A strand with an exposed edge offers a binder backbone hydrogen bonds, but where it is rich in glycine it offers few side chains to grip. That was the problem posed by this site on a DUF469 domain-containing protein from Piscirickettsiaceae, where such a strand lay between helices and charged loops. The binder was a nanobody, numbered sequentially rather than by an antibody scheme. All structures and outcomes below were computed, and none was measured.

Target sequence: MSIEQTTQRNRRLRKKLFVGEFTVHVFEVTLQLKEMSLESFEQFVDEFIDVIEENHLILGGSGDGTRQFRGIVASEKRYASATEEDRKTIEAWLKKQPQCDEATVGELVDMNDVF

Starting nanobody: EVQLVESGGGLVQAGDSLRLSCTASGRTSSIFVVAWFRQAPGKEREFVSVIWKPIGFTDYADSVRGRFSISADSAKNTVYLQMNSLKPEDTAVYYCAVILGLHSVMWDREDEYDHWGQGTQVTVSS

A model of the two together, with the target as the first chain:
Amino acid sequence: MSIEQTTQRNRRLRKKLFVGEFTVHVFEVTLQLKEMSLESFEQFVDEFIDVIEENHLILGGSGDGTRQFRGIVASEKRYASATEEDRKTIEAWLKKQPQCDEATVGELVDMNDVF
Amino acid sequence: EVQLVESGGGLVQAGDSLRLSCTASGRTSSIFVVAWFRQAPGKEREFVSVIWKPIGFTDYADSVRGRFSISADSAKNTVYLQMNSLKPEDTAVYYCAVILGLHSVMWDREDEYDHWGQGTQVTVSS
């Protein structure tokens, strides 16, 4: 079995498992928001999602009502990682928002390590 | 155009395990989020677990974290919810639901979901 054949077989497995050259990095976001109505919370989340998607990222997350939000940010492209520049851009935007009492933007982590 | 069918519910004793299945049919290639919700008698429907398929990310409500596990078998268009160490409080109708398209989501919100299954009853006796 040639090195090229072994590398090709192992590449498919690496792609399936999101490891090696297919490693994907993501970052967490945790927000403490000022008390607001459900409508205002939904508007804020919509604005946040707009910024996320303008930067070619996607956001999946949940809130505990109208004051807390927890999420994961990833590249919109499969097999692409969020970058340090993405982290800084999103953090900078969040720190300007009057709705945020605290915004914690996590370090880049391997998607497999978030579980 | 997407149909979802849950199965695997039943009557079990506290401490038992069950595995629920959600099988999708129709135009399934655009399914990017699959979640389980549940509704106990007299209560609002609540989020249980999610798989965010583009990156394989999974999450759980705090009440089931460590006991429930969500997984997918893409070849069968099926998502599973493995429920271990079941408690009477887990008694509910369990629904699977899906979000179509690759976009940002609030996966614990019912109004984000495009299609819902009919539900499968899980009853846990003490």

In the starting model, the binder's CDR3 loop paired with the backbone of target Leu59 and Gly61, while CDR2 covered neighboring hydrophobic residues. Each round changed the current lead, the best binder so far, and was compared with it.

Round 1 made the change Asp108Glu in CDR3, where the aspartate touched target Ser62 and hydrogen-bonded to the Gly63 backbone. The effect was computed to be neutral, and the current lead stayed. Glutamate only grazed those residues, suggesting that the hydrogen bond contributed little.

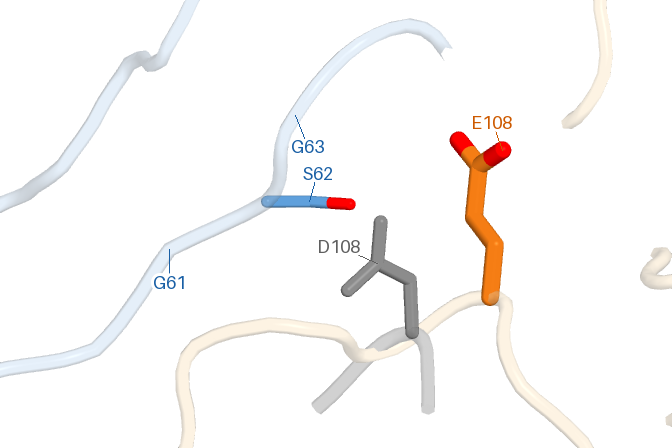
Asp108Glu beside target Gly61, Ser62 and Gly63, with the old side chain gray, the new one orange and target residues blue. Only one of the repeated predictions is pictured each time, with dashes for its possible hydrogen bonds; the text counts only contacts that most of the models share.

Round 2 combined Leu102Tyr and Trp107Phe in CDR3. The leucine touched target Ile58, while the tryptophan covered Gly60 and Gly61 and paired with the Gly61 backbone. The pair was expected to enhance affinity and became the current lead. Phe107 kept the old contacts, and Tyr102 additionally reached target Glu76, Arg78 and the Ser75 backbone, to which it hydrogen-bonded. That longer reach plausibly helped, though neither change was tested alone.

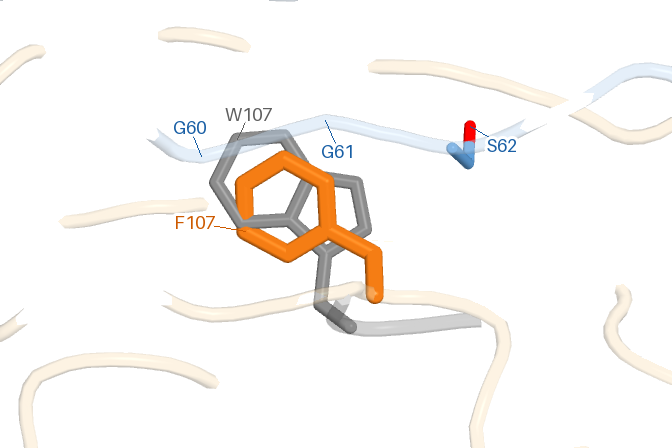
Trp107Phe over target Gly60, Gly61 and Ser62.

Round 3 introduced Ser104Tyr and Asp108Gln. The serine, in CDR3, hydrogen-bonded to target Glu53 and the Leu59 backbone; the aspartate now only brushed Ser62 and Gly63. This combination was expected to hurt greatly and was discarded. The complex could not be modelled reliably, so crowding by the tyrosine ring remained only a possible explanation.

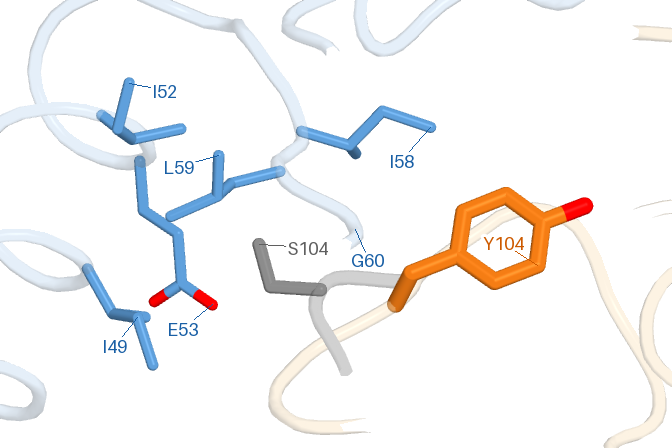
Ser104Tyr near target Ile49, Glu53 and Leu59.

In round 4, Asp108Asn removed the charge beside target Ser62 and Gly63. Predicted affinity was essentially unchanged, and the current lead stood. Asparagine made only glancing contact with Gly63, again suggesting an undemanding position.

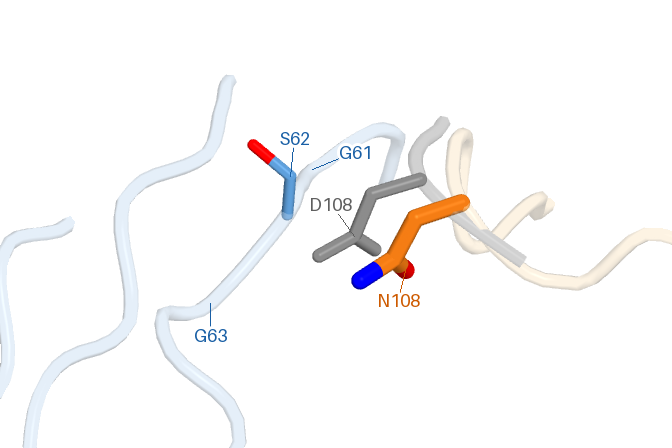
Asp108Asn beside target Ser62 and Gly63.

Round 5 paired Tyr102Val with Phe107Gly, replacing the rings that lay against the target's Ile58, Glu76 and Arg78 and over its Gly60 and Gly61, respectively. The result was computed to be strongly unfavorable and was dropped. Valine scarcely reached Ile58, and glycine kept only the backbone bond to Gly61. Lost packing at either position could have been responsible.

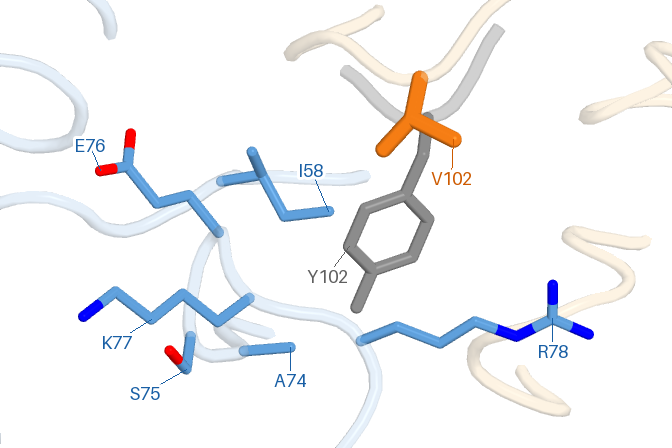
Tyr102Val near target Ile58, Ser75, Glu76 and Arg78.

Round 6 tested Met106Phe in CDR3, where methionine nestled among target Val45, Gly61, Ser62 and Phe69. It was expected to reduce affinity and was not kept. Phenylalanine touched Phe41, Val45 and Phe69 but lost Gly61 and Ser62. A flexible chain probably followed this pocket better than a rigid ring.

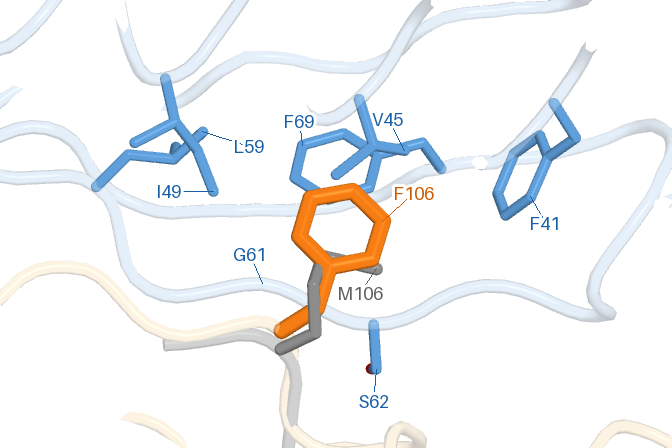
Met106Phe among target Phe41, Val45, Gly61, Ser62 and Phe69.

Round 7 brought together Phe57Ser and Thr58Tyr in CDR2 with Phe107Leu. Phe57 rested against target Arg70 and Ile72, Thr58 skimmed Arg70 and Phe115, and Phe107 covered the glycines. The set was computed to be unfavorable and was put aside. Tyr58 met target Phe115, but Ser57 made only faint contacts and Leu107 no longer covered Gly61, although its backbone bond survived. Losing the aromatic surfaces may have outweighed the gain.

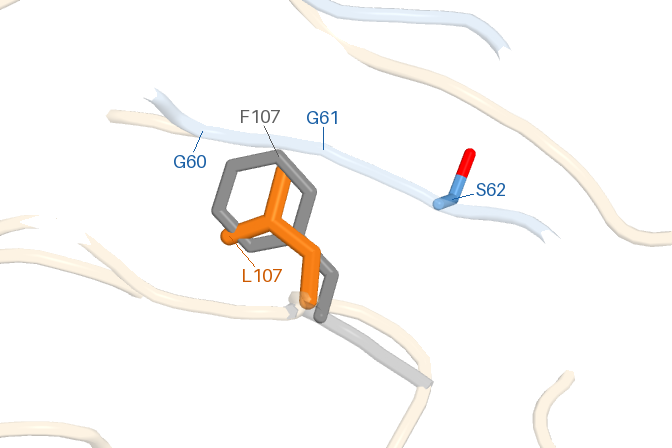
Phe107Leu over target Gly60, Gly61 and Ser62.

Round 8 made the change Pro54Asp in CDR2, where proline touched target Phe18 and Met111. This was expected to help, and it joined the current lead. Aspartate gave up those contacts and formed a salt bridge with target Arg78. Complementing that positive charge was apparently worth more than the proline's packing.

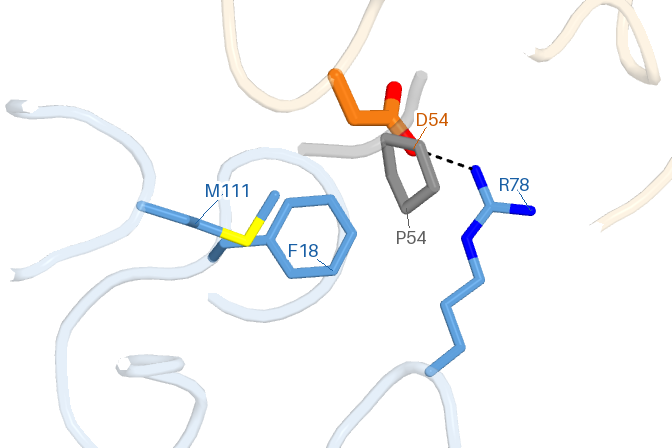
Pro54Asp near target Phe18, Arg78 and Met111.

In round 9, Tyr102Ile replaced the residue that spanned target Ile58, Glu76 and Arg78 and bonded to the Ser75 backbone. Affinity was expected to fall sharply, so tyrosine stayed. Isoleucine touched only Ile58. Made alone, this change indicated that hydrophobicity was insufficient without reach to the target loop.

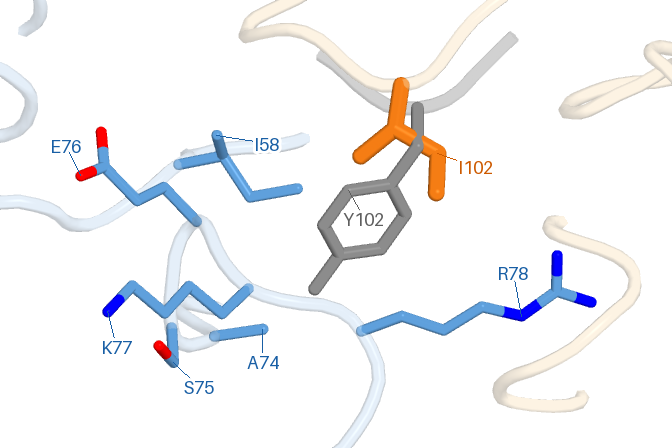
Tyr102Ile near target Ile58, Ser75, Glu76 and Arg78.

Round 10 tried Trp52Glu in CDR2, where the indole lay against target Ile58, Gly60 and Ile72. The change was expected neither to help nor to hurt, and tryptophan was retained. Glutamate just brushed Ile72, while binder Met106 gained contact with target Phe41. The contacts did not readily explain why so large a loss was tolerated.

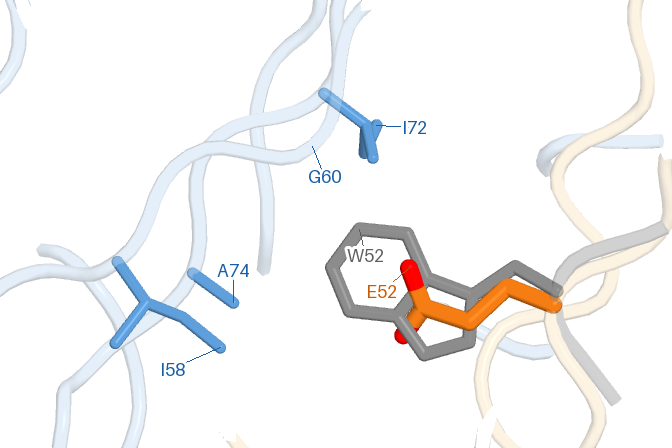
Trp52Glu near target Ile58, Gly60, Ile72 and Ala74.

Round 11 combined Phe57Pro and Ser104Asp. The phenylalanine contacted target Arg70 and Ile72; the serine sat against Ile49 and Leu59 and bonded to Glu53. Together they were computed to be highly unfavorable and were rejected. Proline touched target Val114 instead, and aspartate kept the bond to the Leu59 backbone but set its negative charge beside Glu53. Repulsion was a likely contributor, alongside the missing ring.

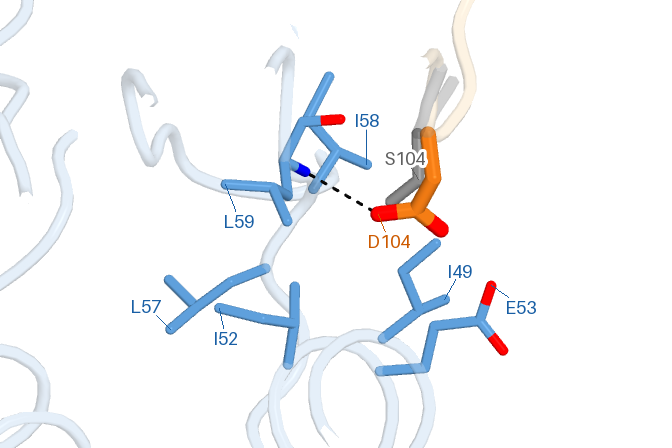
Ser104Asp near target Ile49, Glu53, Ile58 and Leu59.

Round 12 introduced Ile55Asn, Ser104Met and Val105Leu. Ile55, in CDR2, touched target Met111, Ser104 bonded to Glu53, and Val105 paired with the backbone of Leu59 and Gly61. The trio was expected to hurt severely and went no further. No trustworthy binding geometry emerged, leaving the cause uncertain, although larger side chains might have disturbed the strand pairing.

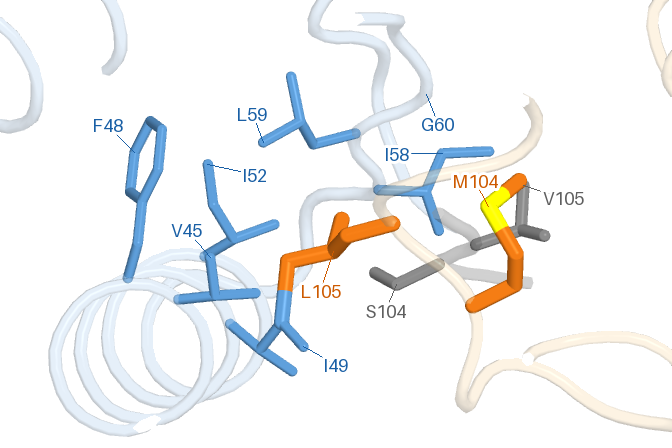
Ser104Met and Val105Leu near target Val45, Ile49, Ile58 and Leu59.

Round 13 made Phe57Met, Phe107Tyr and Asp108Arg, at positions touching target Arg70 and Ile72, the glycine stretch, and Ser62, respectively. These changes were expected to reduce affinity and were not adopted. Met57 retained only Ile72, Tyr107 preserved its predecessor's contacts, and Arg108 reached target Asp64. Binder Arg109 gained a salt bridge with target Glu42, while binder Asp59 lost a hydrogen bond to Ser62. These mixed shifts identified no single cause.

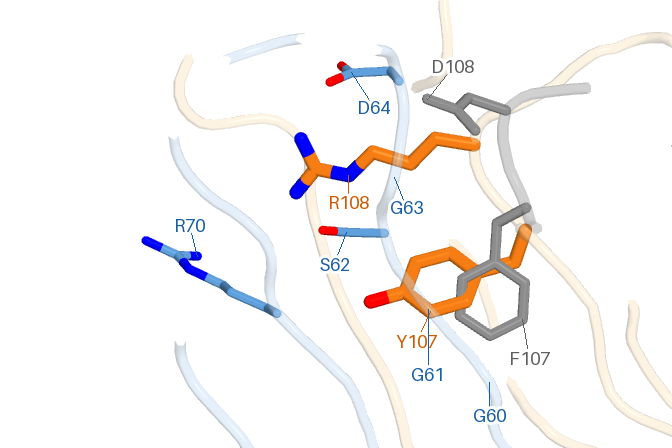
Phe107Tyr and Asp108Arg along target Gly60, Gly61, Ser62 and Asp64.

Round 14 made three conservative changes, Asp54Glu, Tyr102Phe and Ser104Thr, in the residues bonded to target Arg78, Ser75 and Glu53, respectively. The outcome was computed to be unfavorable, and the current lead remained. Glu54 kept the salt bridge and Thr104 the hydrogen bonds, whereas Phe102 kept its packing but lost the bond to the Ser75 backbone. The missing hydroxyl was a plausible cause, but it was not isolated.

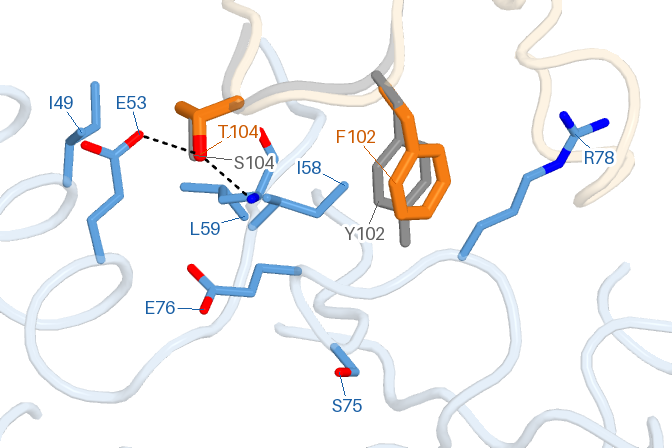
Ser104Thr and Tyr102Phe near target Ile49, Glu53, Leu59, Ser75 and Arg78.

In round 15, Ser104Arg replaced the serine lodged among target Ile49, Glu53 and Leu59. A large loss of affinity was expected, and serine stayed. Arginine formed no salt bridge with Glu53 and hardly touched Leu59, while binder Tyr102 lost its hold on the target loop. The space was probably too tight for a long side chain, even one of complementary charge.

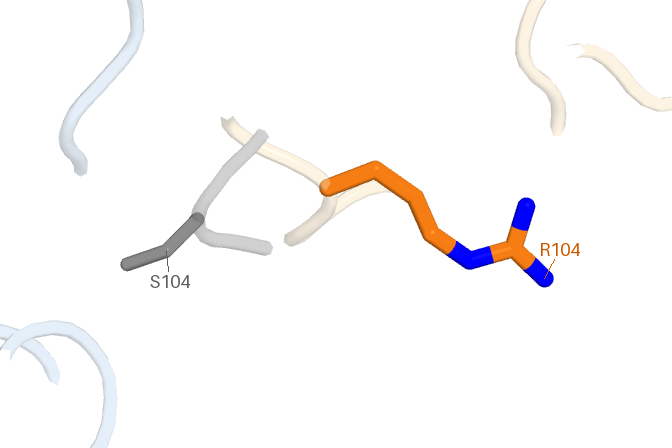
Ser104Arg, with the old binder superimposed on the new pose and no target residue near enough to draw.

Round 16 tested Ser30Gly in CDR1, at a position without persistent target contact. It was computed to make little difference and was not carried forward. Glycine likewise stayed clear of the target, consistent with a position outside the interface.

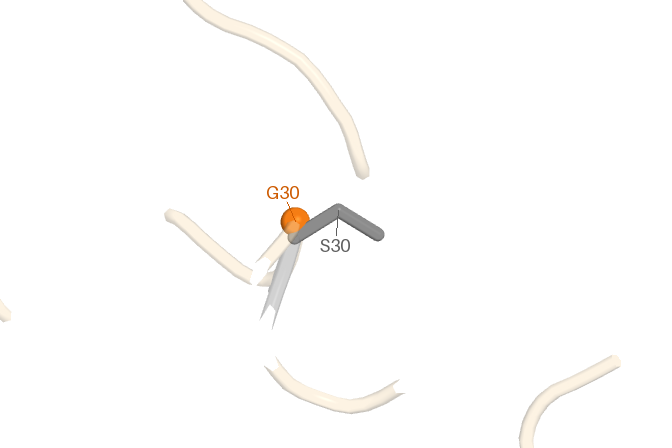
Ser30Gly, with no target residue near enough to draw.

Round 17 combined Ile51Phe, Ile55Val and Phe57Tyr in CDR2. Ile51 had no lasting target contact, Ile55 touched target Met111, and Phe57 lay against Arg70 and Ile72. The set was computed to be favorable and became the current lead. Phe51 remained away from the target, Val55 met Val26, and Tyr57 contacted Glu28 and Ile72. Framework Asp62 also gained a salt bridge with target Arg70. The loop may have settled better against the sheet, though no change could be credited individually.

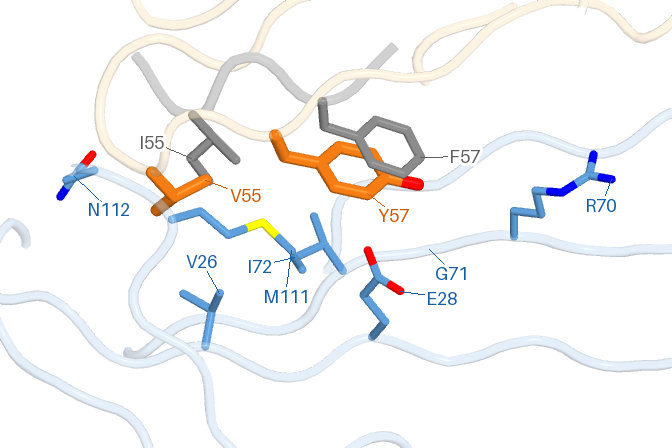
Phe57Tyr and Ile55Val near target Val26, Glu28, Arg70, Ile72 and Met111.

That design was the best overall, carrying Ile51Phe, Pro54Asp, Ile55Val, Phe57Tyr, Leu102Tyr and Trp107Phe. Its interface was predicted with confidence, and it was expected to bind far better than the starting nanobody.

Final nanobody: EVQLVESGGGLVQAGDSLRLSCTASGRTSSIFVVAWFRQAPGKEREFVSVFWKDVGYTDYADSVRGRFSISADSAKNTVYLQMNSLKPEDTAVYYCAVILGYHSVMFDREDEYDHWGQGTQVTVSS

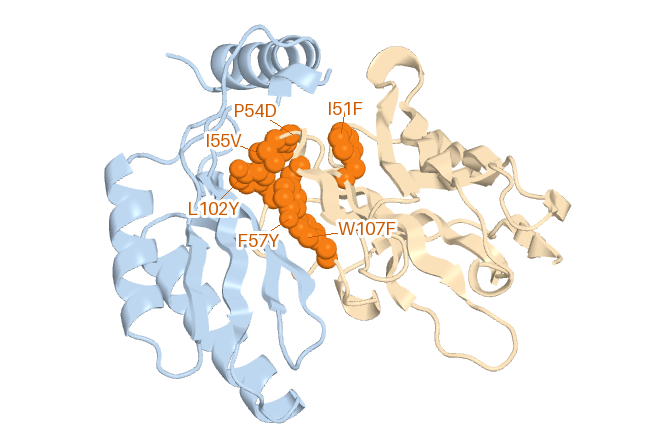
The final complex, with the target pale blue, the binder pale orange and side chains that differ from the start as orange spheres.

The predictions favored a binder that paired the backbone of its residues 105 and 107 with the target's strand edge and fitted side chains around that pairing. Position 102 was best served by tyrosine reaching the loop from target Ser75 to Arg78, position 104 by a small, neutral serine bonded to Glu53, and position 106 by flexible methionine beside Val45 and Phe69. Aspartate at 54 complemented target Arg78. Aromatic rings at 107, over the glycines, and at 57, against Ile72, were also favored, though that evidence came only from combined changes. Positions 30, 52 and 108 tolerated the single changes tried. The models argued against branched aliphatic residues at 102, bulk or charge at 104, and phenylalanine at 106.